**Supplementary Note: Stepwise substitution of a nanobody against a phage tail assembly protein**

The target is a phage tail assembly protein from Betaproteobacteria, a member of the machinery that builds bacteriophage tails; the chain used here may be one domain of it. The binder is a nanobody of 121 residues. Every structure and every effect on binding described below is computed, and none has been measured.

Target sequence: MQEMIKLSTAIKLNDVLVNQLQLREPTVGDQLDVQVLGKSDAEREQLMFARLCDCAPNDLRQLTLRDYKKLQDAYFRLLSDDREP

Starting nanobody: QVQLQESGGGLVQAGGSLRLSCAASRSIFRLRSLNWYRQPPGMQRELVATINYMGFTDYADSVKGRFTISRDRARNTVYLQMNSLKPEDTGVYYCNARLTEVPLSDEDQYWGQGTQVTVSS

Structure prediction before any mutation:
């Protein structure tokens, strides 16, 4: 399952300007990997979003805080299996 | 406003296990973090375990490998499984919920009343 996130400010991925990101559903494997790889909650959050968007953690540094919050909101929606949008 | 109620404390011999529970009055899914603190006799309260909104965990070095924090969204409950208990683990254990990463006021976090854990030699 994926969520499309529409960016207010385009960012550059692999020399291509993009105005949206696709955030896939996290797996148990993602959780276990990021738990070990990250040293802080902030770092783990960045690593998780990069994995779910299929990009590098540094790519996410281009996001405005407004657009970053959209990732956080989408993450909550992907983990909510008992709710209707 | 979140009300927290701990249970599961008691007296246990060294090497034993206990599971603490902390029931929350509303959904815990979107809280920034849920935490267990403890206050040993005559000492300051210290962080024992934390689980954040994404489910990532951290532990005090003194409990790593022995304690496990977990949560149950359906029951709005966070747990602390304590294995291989030592007398040094004795203290009052508090459940804590943080609404923000850095609590700037009393309304940015909530505390339970505490549950006593006593580990005898």
């Amino acid at each position: 399952m994926q969520e499309m996130i529409k960016l207010s400010t385009a960012i550059k991925l692999n020399d291509v300007l993009v105005n949206q990101l696709q955030l896939r559903e996290p797996t148990v494997g993602d959780q276990l990997d990021v738990q070990v790889l990250g040293k802080s909650d902030a770092e783990r959050e960045q690593l998780m979003f990069a994995r779910l968007c299929d990009c590098a953690p540094n790519d996410l540094r281009q996001l405005t805080l407004r657009d970053y919050k959209k990732l956080q909101d989408a993450y909550f929606r992907l983990l909510s299996d008992d709710r209707e949008p | 406003q979140v009300q927290l109620q701990e249970s599961g404390g008691g007296l246990v011999q060294a090497g034993g296990s206990l599971r603490l529970s902390c029931a929350a009055s509303r959904s815990i899914f979107r809280l920034r973090s849920l935490n267990w603190y403890r206050q040993p006799p005559g000492m300051q309260r210290e962080l024992v375990a934390t689980i954040n909104y994404m489910g990532f965990t951290d532990y005090a070095d003194s409990v790593k490998g022995r304690f496990t924090i977990s949560r149950d969204r359906a029951r709005n409950t966070v747990y602390l499984q304590m294995n291989s208990l030592k007398p040094e683990d004795t203290g009052v254990y508090y459940c804590n919920a943080r609404l923000t990463e850095v609590p700037l006021s009393d309304e940015d976090q909530y505390w339970g009343q505490g549950t006593q854990v006593t580990v005898s030699s």

Numbering runs sequentially along each chain as shown, not by an antibody scheme. The site is a helical surface on which greasy and aromatic residues lie among charged and polar ones. In the starting model, nanobody CDR2 supplies most of the contacts. Its Phe56 packs against target Gln31, Val34, Gln35, Arg44 and Met48, and its Met54 against target Glu45, Met48, Phe49 and Tyr75. Tyr53 hydrogen-bonds to target Glu45 and also touches target Phe76. Asn52 hydrogen-bonds to target Asp41, and Asp58 forms a salt bridge with target Arg44. The backbones of Met54, Gly55 and Thr57 add hydrogen bonds to the target. From CDR1, Phe29 and Arg30 rest on target Phe76, while framework Arg73 hydrogen-bonds to the backbone of target Leu79. Each round below modifies the current lead, the best design so far.

1. Our model estimates that Phe56→Trp greatly diminishes binding. The current lead is unchanged. In CDR2, Phe56 packs against target Gln31, Val34, Gln35, Arg44 and Met48. With Trp, the model gives no dependable placement, so its new contacts cannot be read. Trp is larger than Phe, and the space between these residues may not accommodate it.

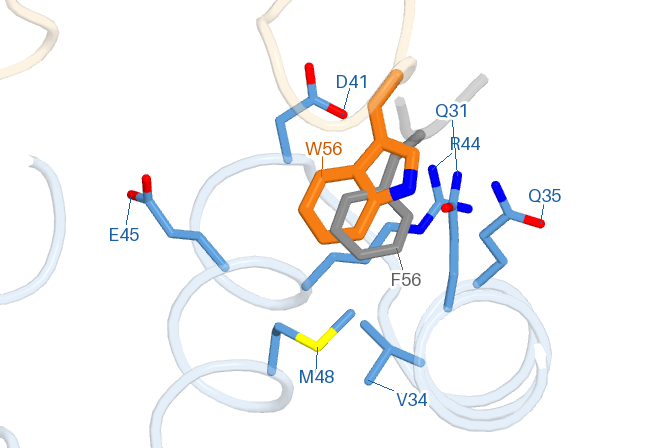
Phe56→Trp, with the old side chain in gray, the new one in orange and target residues, including Gln31, Val34, Arg44 and Met48, in blue. In every panel, a dashed line is a polar contact in that particular model; the text goes by what most predictions agree on, which may be fewer bonds.

2. Binding is evaluated in the model for Arg30→Lys, which is predicted to neither help nor hurt it. The current lead keeps Arg30. This CDR1 side chain lies on target Phe76; Lys retains the positive charge but has only slight contact there. The modelled pose also shifts, losing the backbone hydrogen bond from Met54 to target Tyr75 and the side-chain one from Thr57 to target Gln35. The contacts do not explain why these losses carry no predicted cost.

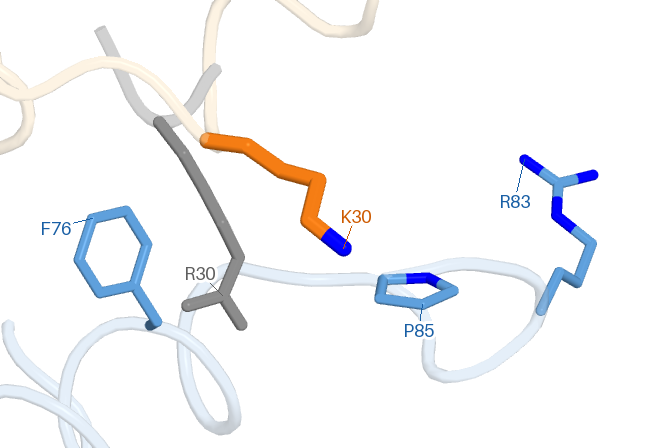
Arg30→Lys, shown with target Phe76, Arg83 and Pro85.

3. After Met54→Tyr, the predicted affinity for the target is much lower. The substitution is not carried forward. Met54 sits in CDR2 against target Glu45, Met48, Phe49 and Tyr75, while its backbone hydrogen-bonds to target Gln31 and Tyr75. The Tyr variant has no reliable modelled interface. A plausible reason is that a bulky, rigid ring fits less well here than the slim, flexible Met chain.

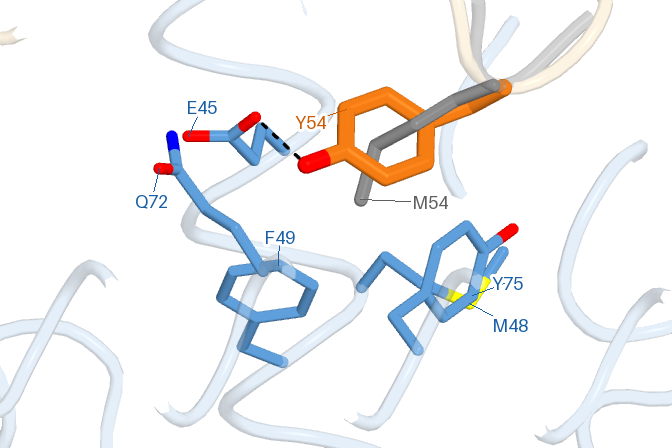
Met54→Tyr, shown with target Glu45, Met48, Phe49, Gln72 and Tyr75.

4. Following Phe29→Tyr, Tyr53→Leu, Phe56→Val and Thr57→Asn together, the target is predicted to be bound much worse than by the current lead, which stands. The originals comprise Phe29 on target Phe76, Tyr53 at target Glu45 and Phe76, Phe56 in its five-residue contact, and Thr57 hydrogen-bonded to target Gln35 through both backbone and side chain. None of the replacements can be placed with confidence. The loss may partly reflect reduced aromatic surface at 53 and 56, but the four effects cannot be separated.

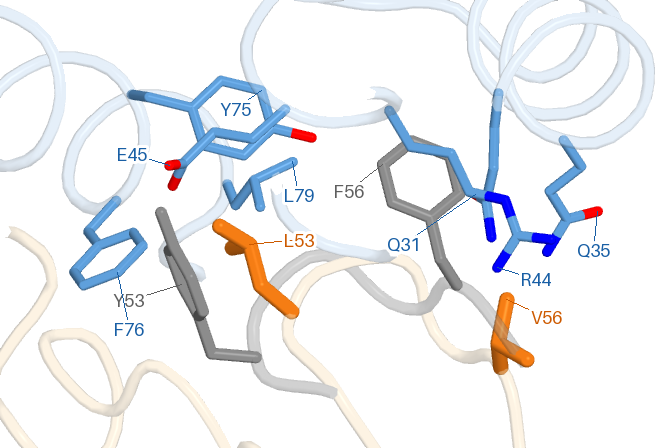
Tyr53→Leu and Phe56→Val, shown with target residues including Gln31, Gln35, Arg44, Glu45 and Phe76.

5. Per the model, Phe56→Ser probably lowers affinity for the target by a large margin. Phe56 therefore remains in the current lead. Its ring covers target Val34 and Met48 and the neighbouring Gln31, Gln35 and Arg44. Ser is small and polar, so it probably cannot replace that hydrophobic contact; the model offers no trustworthy pose in which to check.

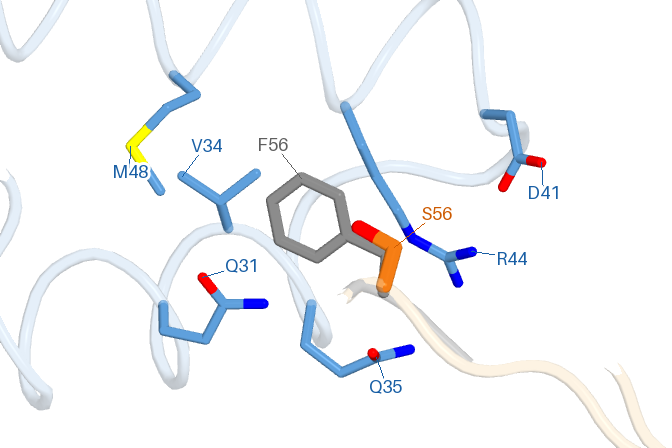
Phe56→Ser, laid onto the pose of the design it modifies, with target residues including Gln31, Val34, Gln35 and Met48.

6. Our model estimates that Tyr53→His diminishes binding. The current lead retains Tyr53, which hydrogen-bonds to target Glu45 and packs against target Glu45 and Phe76. The position of His53 is too uncertain for its contacts to be described. His has a smaller, more polar ring than Tyr, which may cover less of the aromatic surface nearby.

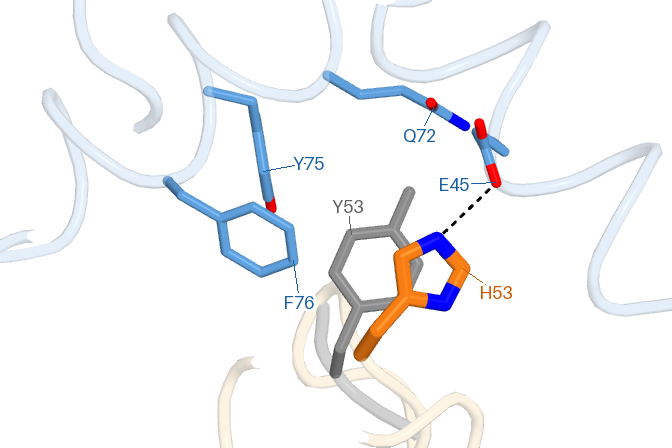
Tyr53→His, shown with target Glu45, Gln72, Tyr75 and Phe76.

7. Binding is evaluated in the model for Arg30→Leu, Asn52→His and Tyr53→Gly together, which are predicted to hurt it severely. The lead does not change. Before substitution, Arg30 touches target Phe76, Asn52 hydrogen-bonds to target Asp41, and Tyr53 contacts target Glu45 and Phe76. The new interface is unresolved. Gly53 has no side chain to replace the Tyr contacts, a likely contributor, although the other two substitutions could also matter.

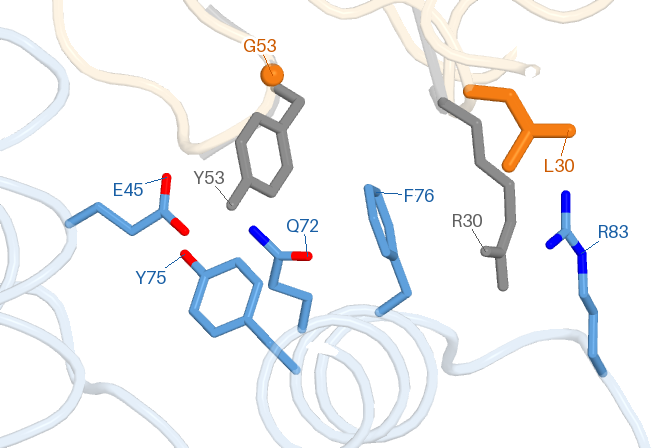
Arg30→Leu and Tyr53→Gly, laid onto the pose of the design they modify, with target residues including Glu45, Gln72, Tyr75 and Phe76.

8. After Arg30→Phe, Met54→Arg, Phe56→Leu and Asp58→Ser together, the predicted affinity for the target is much lower. All four original residues are kept. Among them, Met54 and Phe56 provide broad packing, Arg30 touches target Phe76, and Asp58 pairs with target Arg44 despite lying near the like-charged target Asp41. Ser58 cannot form that salt bridge, which may contribute to the loss. No single substitution can be blamed, and the variant's own contacts remain unclear.

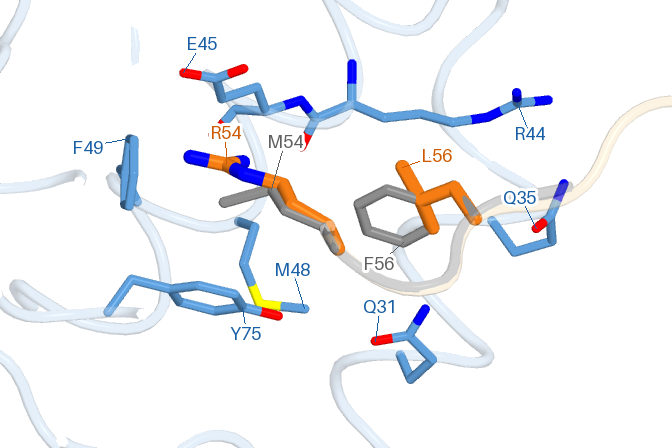
Met54→Arg and Phe56→Leu, laid onto the pose of the design they modify, with target residues including Gln31, Glu45, Met48 and Phe49.

9. Following Tyr53→Trp, the target is predicted to be bound better than by the current lead, and the Trp design replaces it. Tyr53 had hydrogen-bonded to target Glu45 and packed against target Glu45 and Phe76. Trp53 instead packs against target Gln72 and Tyr75. Its larger aromatic surface may suit this patch well enough to offset the lost hydrogen bond.

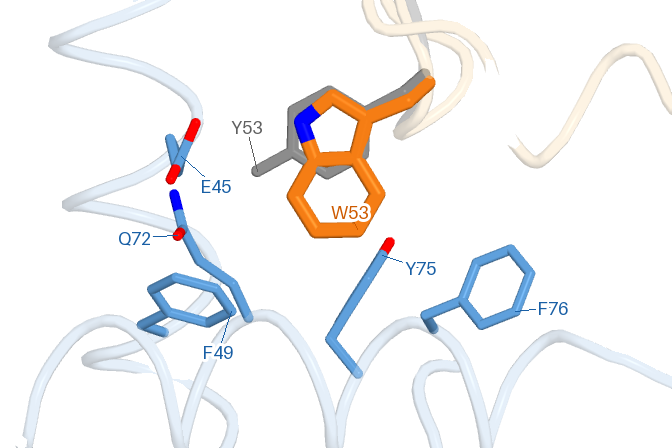
Tyr53→Trp, shown with target Glu45, Phe49, Gln72, Tyr75 and Phe76.

10. Per the model, Pro103→Phe, Ser105→Gly and Glu107→Gly together probably boost affinity for the target. All three enter the current lead. None of the original CDR3 residues has a steady target contact. Phe103 now packs against target Leu65 and Tyr68, a hydrophobic contact that may help, while the two Gly residues remain without one. Elsewhere, Arg30 gains a salt bridge with target Asp73, Leu31 reaches target Gln72, and Trp53 packs against target Glu45. The share due to each substitution is unknown.

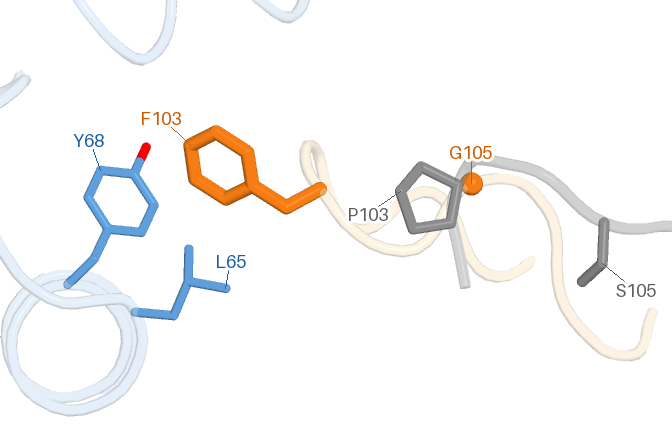
Pro103→Phe and Ser105→Gly, with the old binder laid onto the new pose and target Leu65 and Tyr68 drawn.

11. Our model estimates that Arg30→His diminishes binding. Arg30 stays in the current lead, where it pairs with target Asp73 and packs against target Phe76, though close to the like-charged target Lys69. His30 makes no steady contact. Leu31 also leaves target Gln72, Glu101 loses its salt bridge with target Lys69, and Val102 leaves target Ala42. Phe29 gains packing on target Phe76 and Arg32 a salt bridge with target Glu45. The lost charge pairing at Asp73 may outweigh these gains.

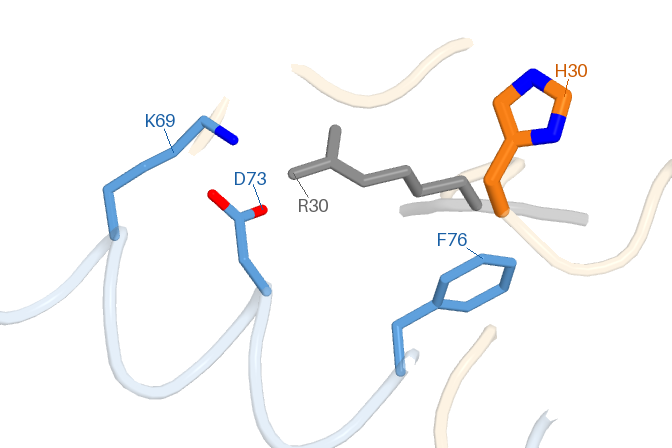
Arg30→His, shown with target Lys69, Asp73 and Phe76.

12. Binding is evaluated in the model for Arg30→Tyr, Trp53→Tyr, Met54→Tyr and Phe103→Val together, which are predicted to hurt it severely. None is adopted. In the lead, Trp53 hydrogen-bonds to target Glu45 and packs broadly, from target Phe49 to Phe76; Arg30 pairs with target Asp73; Met54 holds its usual contacts; and Phe103 covers target Leu65 and Tyr68. The variant's interface is not resolved. Val103 offers less hydrophobic surface than Phe, one possible cause among four.

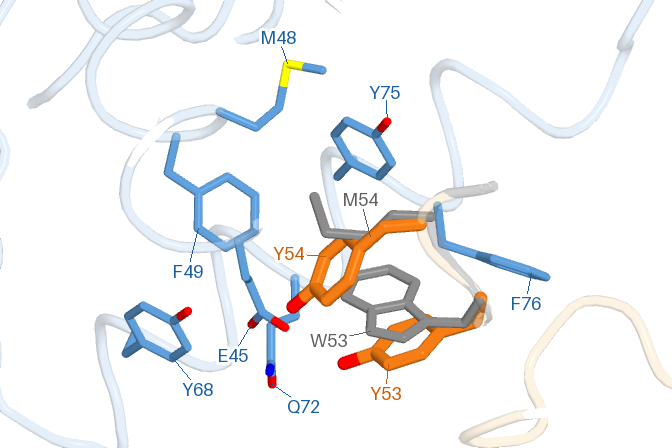
Trp53→Tyr and Met54→Tyr, laid onto the pose of the design they modify, with target residues including Glu45, Met48, Phe49 and Tyr75.

13. After Gly55→Ser, Phe56→Asn, Thr57→Val and Glu101→His together, the predicted affinity for the target is much lower. The lead carries on without them. Its Gly55 and Thr57 backbones hydrogen-bond to target Gln31 and Gln35, Phe56 packs between them, and Glu101 pairs with target Lys69. The replacements have no dependable modelled positions. Polar Asn56 probably makes a poor substitute for the Phe ring, but the other changes may contribute.

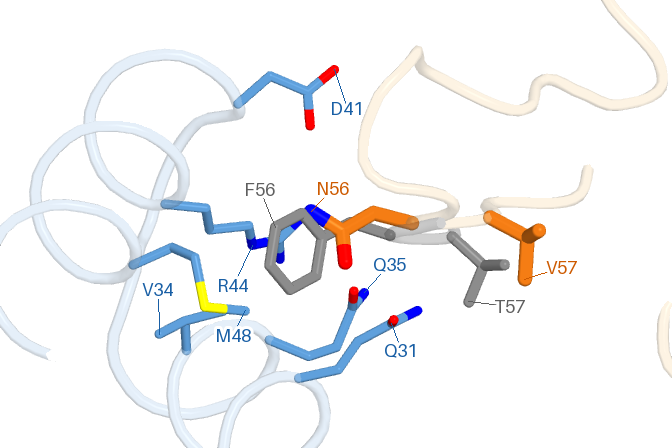
Phe56→Asn and Thr57→Val, shown with target residues including Gln31, Val34, Gln35, Arg44 and Met48.

14. Following Arg30→Asn, Asn52→Ile and Trp53→Leu together, the target is predicted to be bound much worse than by the current lead, which is retained. There, Arg30 pairs with target Asp73, Asn52 hydrogen-bonds to target Asp41, and Trp53 spans target Glu45, Phe49, Gln72, Tyr75 and Phe76. The new contacts cannot be established. Ile52 cannot make the side-chain hydrogen bond to Asp41, which may add to the loss; the substitutions are not tested separately.

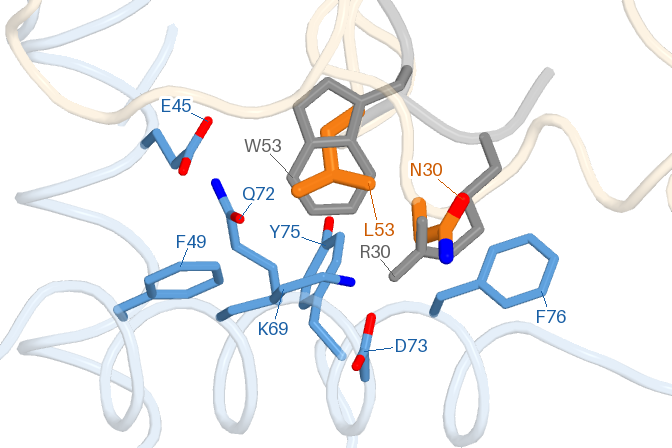
Arg30→Asn and Trp53→Leu, shown with target residues including Glu45, Phe49, Gln72, Asp73 and Phe76.

15. Per the model, Arg30→His, Arg32→Tyr, Arg98→Asp and Leu99→Thr together probably boost affinity for the target. All four join the current lead. His30 now packs against target Gln72 and Phe76 and hydrogen-bonds to target Asp73, whereas positions 32, 98 and 99 have no steady contact before or after. Phe29 gains target Phe76, the Phe103 backbone hydrogen-bonds to target Gln72, and Leu104 reaches target Lys69. Trp53 gives up packing on target Glu45 and Phe76, and Glu101 its salt bridge with Lys69. Since His30 alone is predicted to be harmful in round 11, its companions may matter, but the contacts do not show how.

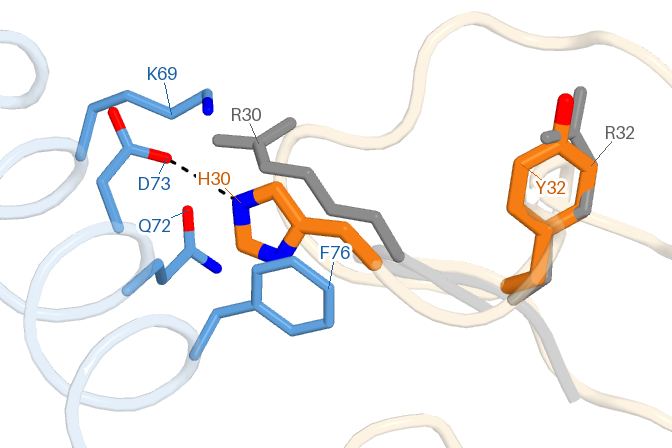
Arg30→His and Arg32→Tyr, shown with target Lys69, Gln72, Asp73 and Phe76.

16. Our model estimates that His30→Ile, Leu31→Tyr, Phe56→Gln and Phe103→Thr together greatly diminish binding. The lead is unaltered. It has His30 at target Gln72, Asp73 and Phe76, Leu31 on target Gln72, Phe56 in its CDR2 contact, and Phe103 on target Leu65 and Tyr68. The variant yields no settled interface. Gln56 and Thr103 both replace aromatic rings with polar chains, a plausible but unseparated cause.

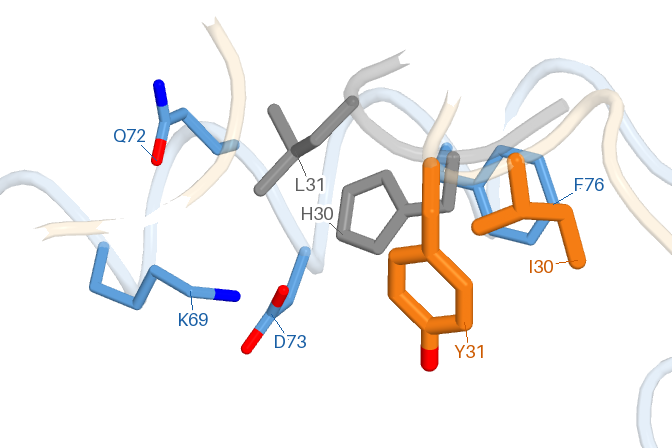
His30→Ile and Leu31→Tyr, laid onto the pose of the design they modify, with target Lys69, Gln72, Asp73 and Phe76.

17. Binding is evaluated in the model for Ser33→Ile, Asn52→Ile, Trp53→Leu and Met54→Gly together, which are predicted to hurt it severely. The lead again stays put. Ser33 has no steady target contact, but Asn52 hydrogen-bonds to target Asp41, Trp53 packs against target Phe49, Gln72 and Tyr75, and Met54 fills the adjoining surface. The replacements cannot be located reliably. Gly54 removes the whole Met side chain, which probably costs packing, though its share is unknown.

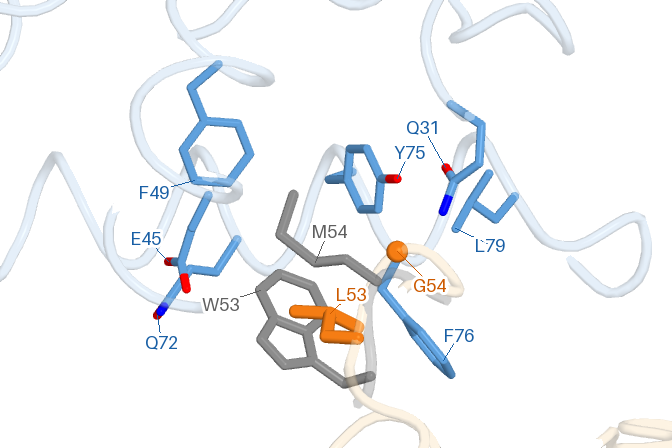
Trp53→Leu and Met54→Gly, laid onto the pose of the design they modify, with target residues including Glu45, Phe49, Gln72 and Tyr75.

18. After Leu31→Phe, the predicted affinity for the target is much lower. Leu31 is retained. It packs against target Gln72, whereas Phe31 makes no steady contact. His30 also loses target Gln72 and its hydrogen bond to target Asp73, and the Met54 backbone loses its hydrogen bond to target Tyr75. The bulkier Phe may disturb the fit of this loop.

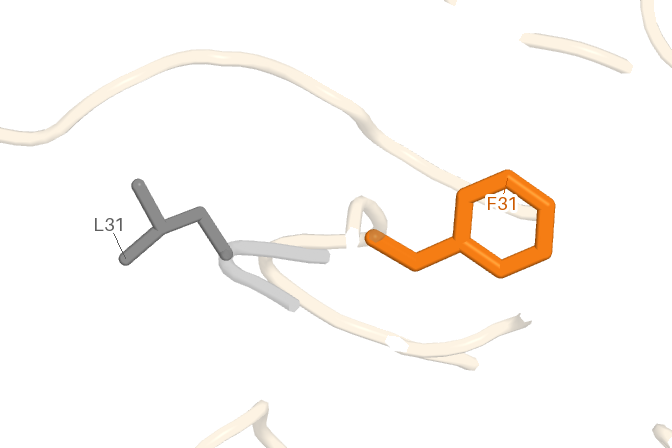
Leu31→Phe, with the old binder laid onto the new pose and no target residue close enough to be drawn.

The best design overall is the lead from round 15. It carries Arg30→His, Arg32→Tyr, Tyr53→Trp, Arg98→Asp, Leu99→Thr, Pro103→Phe, Ser105→Gly and Glu107→Gly, and is predicted to bind far better than the starting nanobody.

Final nanobody: QVQLQESGGGLVQAGGSLRLSCAASRSIFHLYSLNWYRQPPGMQRELVATINWMGFTDYADSVKGRFTISRDRARNTVYLQMNSLKPEDTGVYYCNADTTEVFLGDGDQYWGQGTQVTVSS

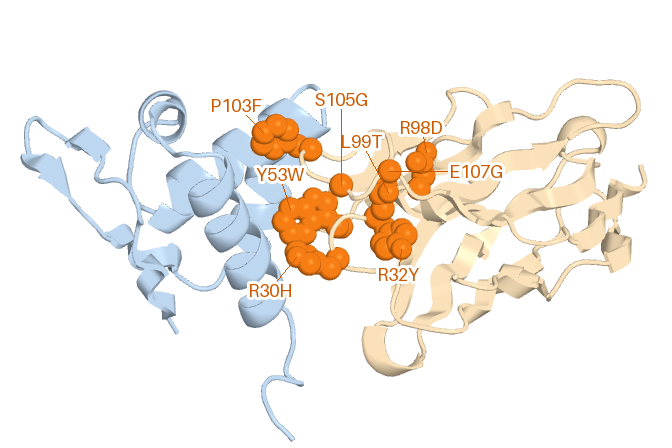
The whole final complex, with the target in pale blue, the binder in pale orange and the side chains that differ from the start as orange spheres.

What this target wants from a binder, as far as the predictions show, is a well-fitted hydrophobic core with polar partners around it. They favor Phe at binder position 56, against target Val34 and Met48: Trp and Ser each fare much worse alone, and no combination replacing Phe56 succeeds. At position 54 they favor a flexible, greasy Met over Tyr; Arg and Gly appear only in failed combinations. Position 53 favors a large aromatic side chain, with Trp ahead of Tyr and His behind both. In CDR3, Phe103 is promising against target Leu65 and Tyr68, although its benefit is never isolated.

Around this core, the predictions support keeping Asn52 near target Asp41 and Asp58 near target Arg44, with less certainty because their replacements are tested only in groups. The same caution applies to Gly55 and Thr57, whose backbones hydrogen-bond to target Gln31 and Gln35. In CDR1, Leu31 is preferred to Phe. Position 30 depends on context: Lys matches Arg in the starting design, while His is unfavorable alone but part of a favorable group later. The main things to avoid are small or polar replacements for Phe56, extra bulk at positions 31 and 56, and loss of the broad aromatic surface at position 53.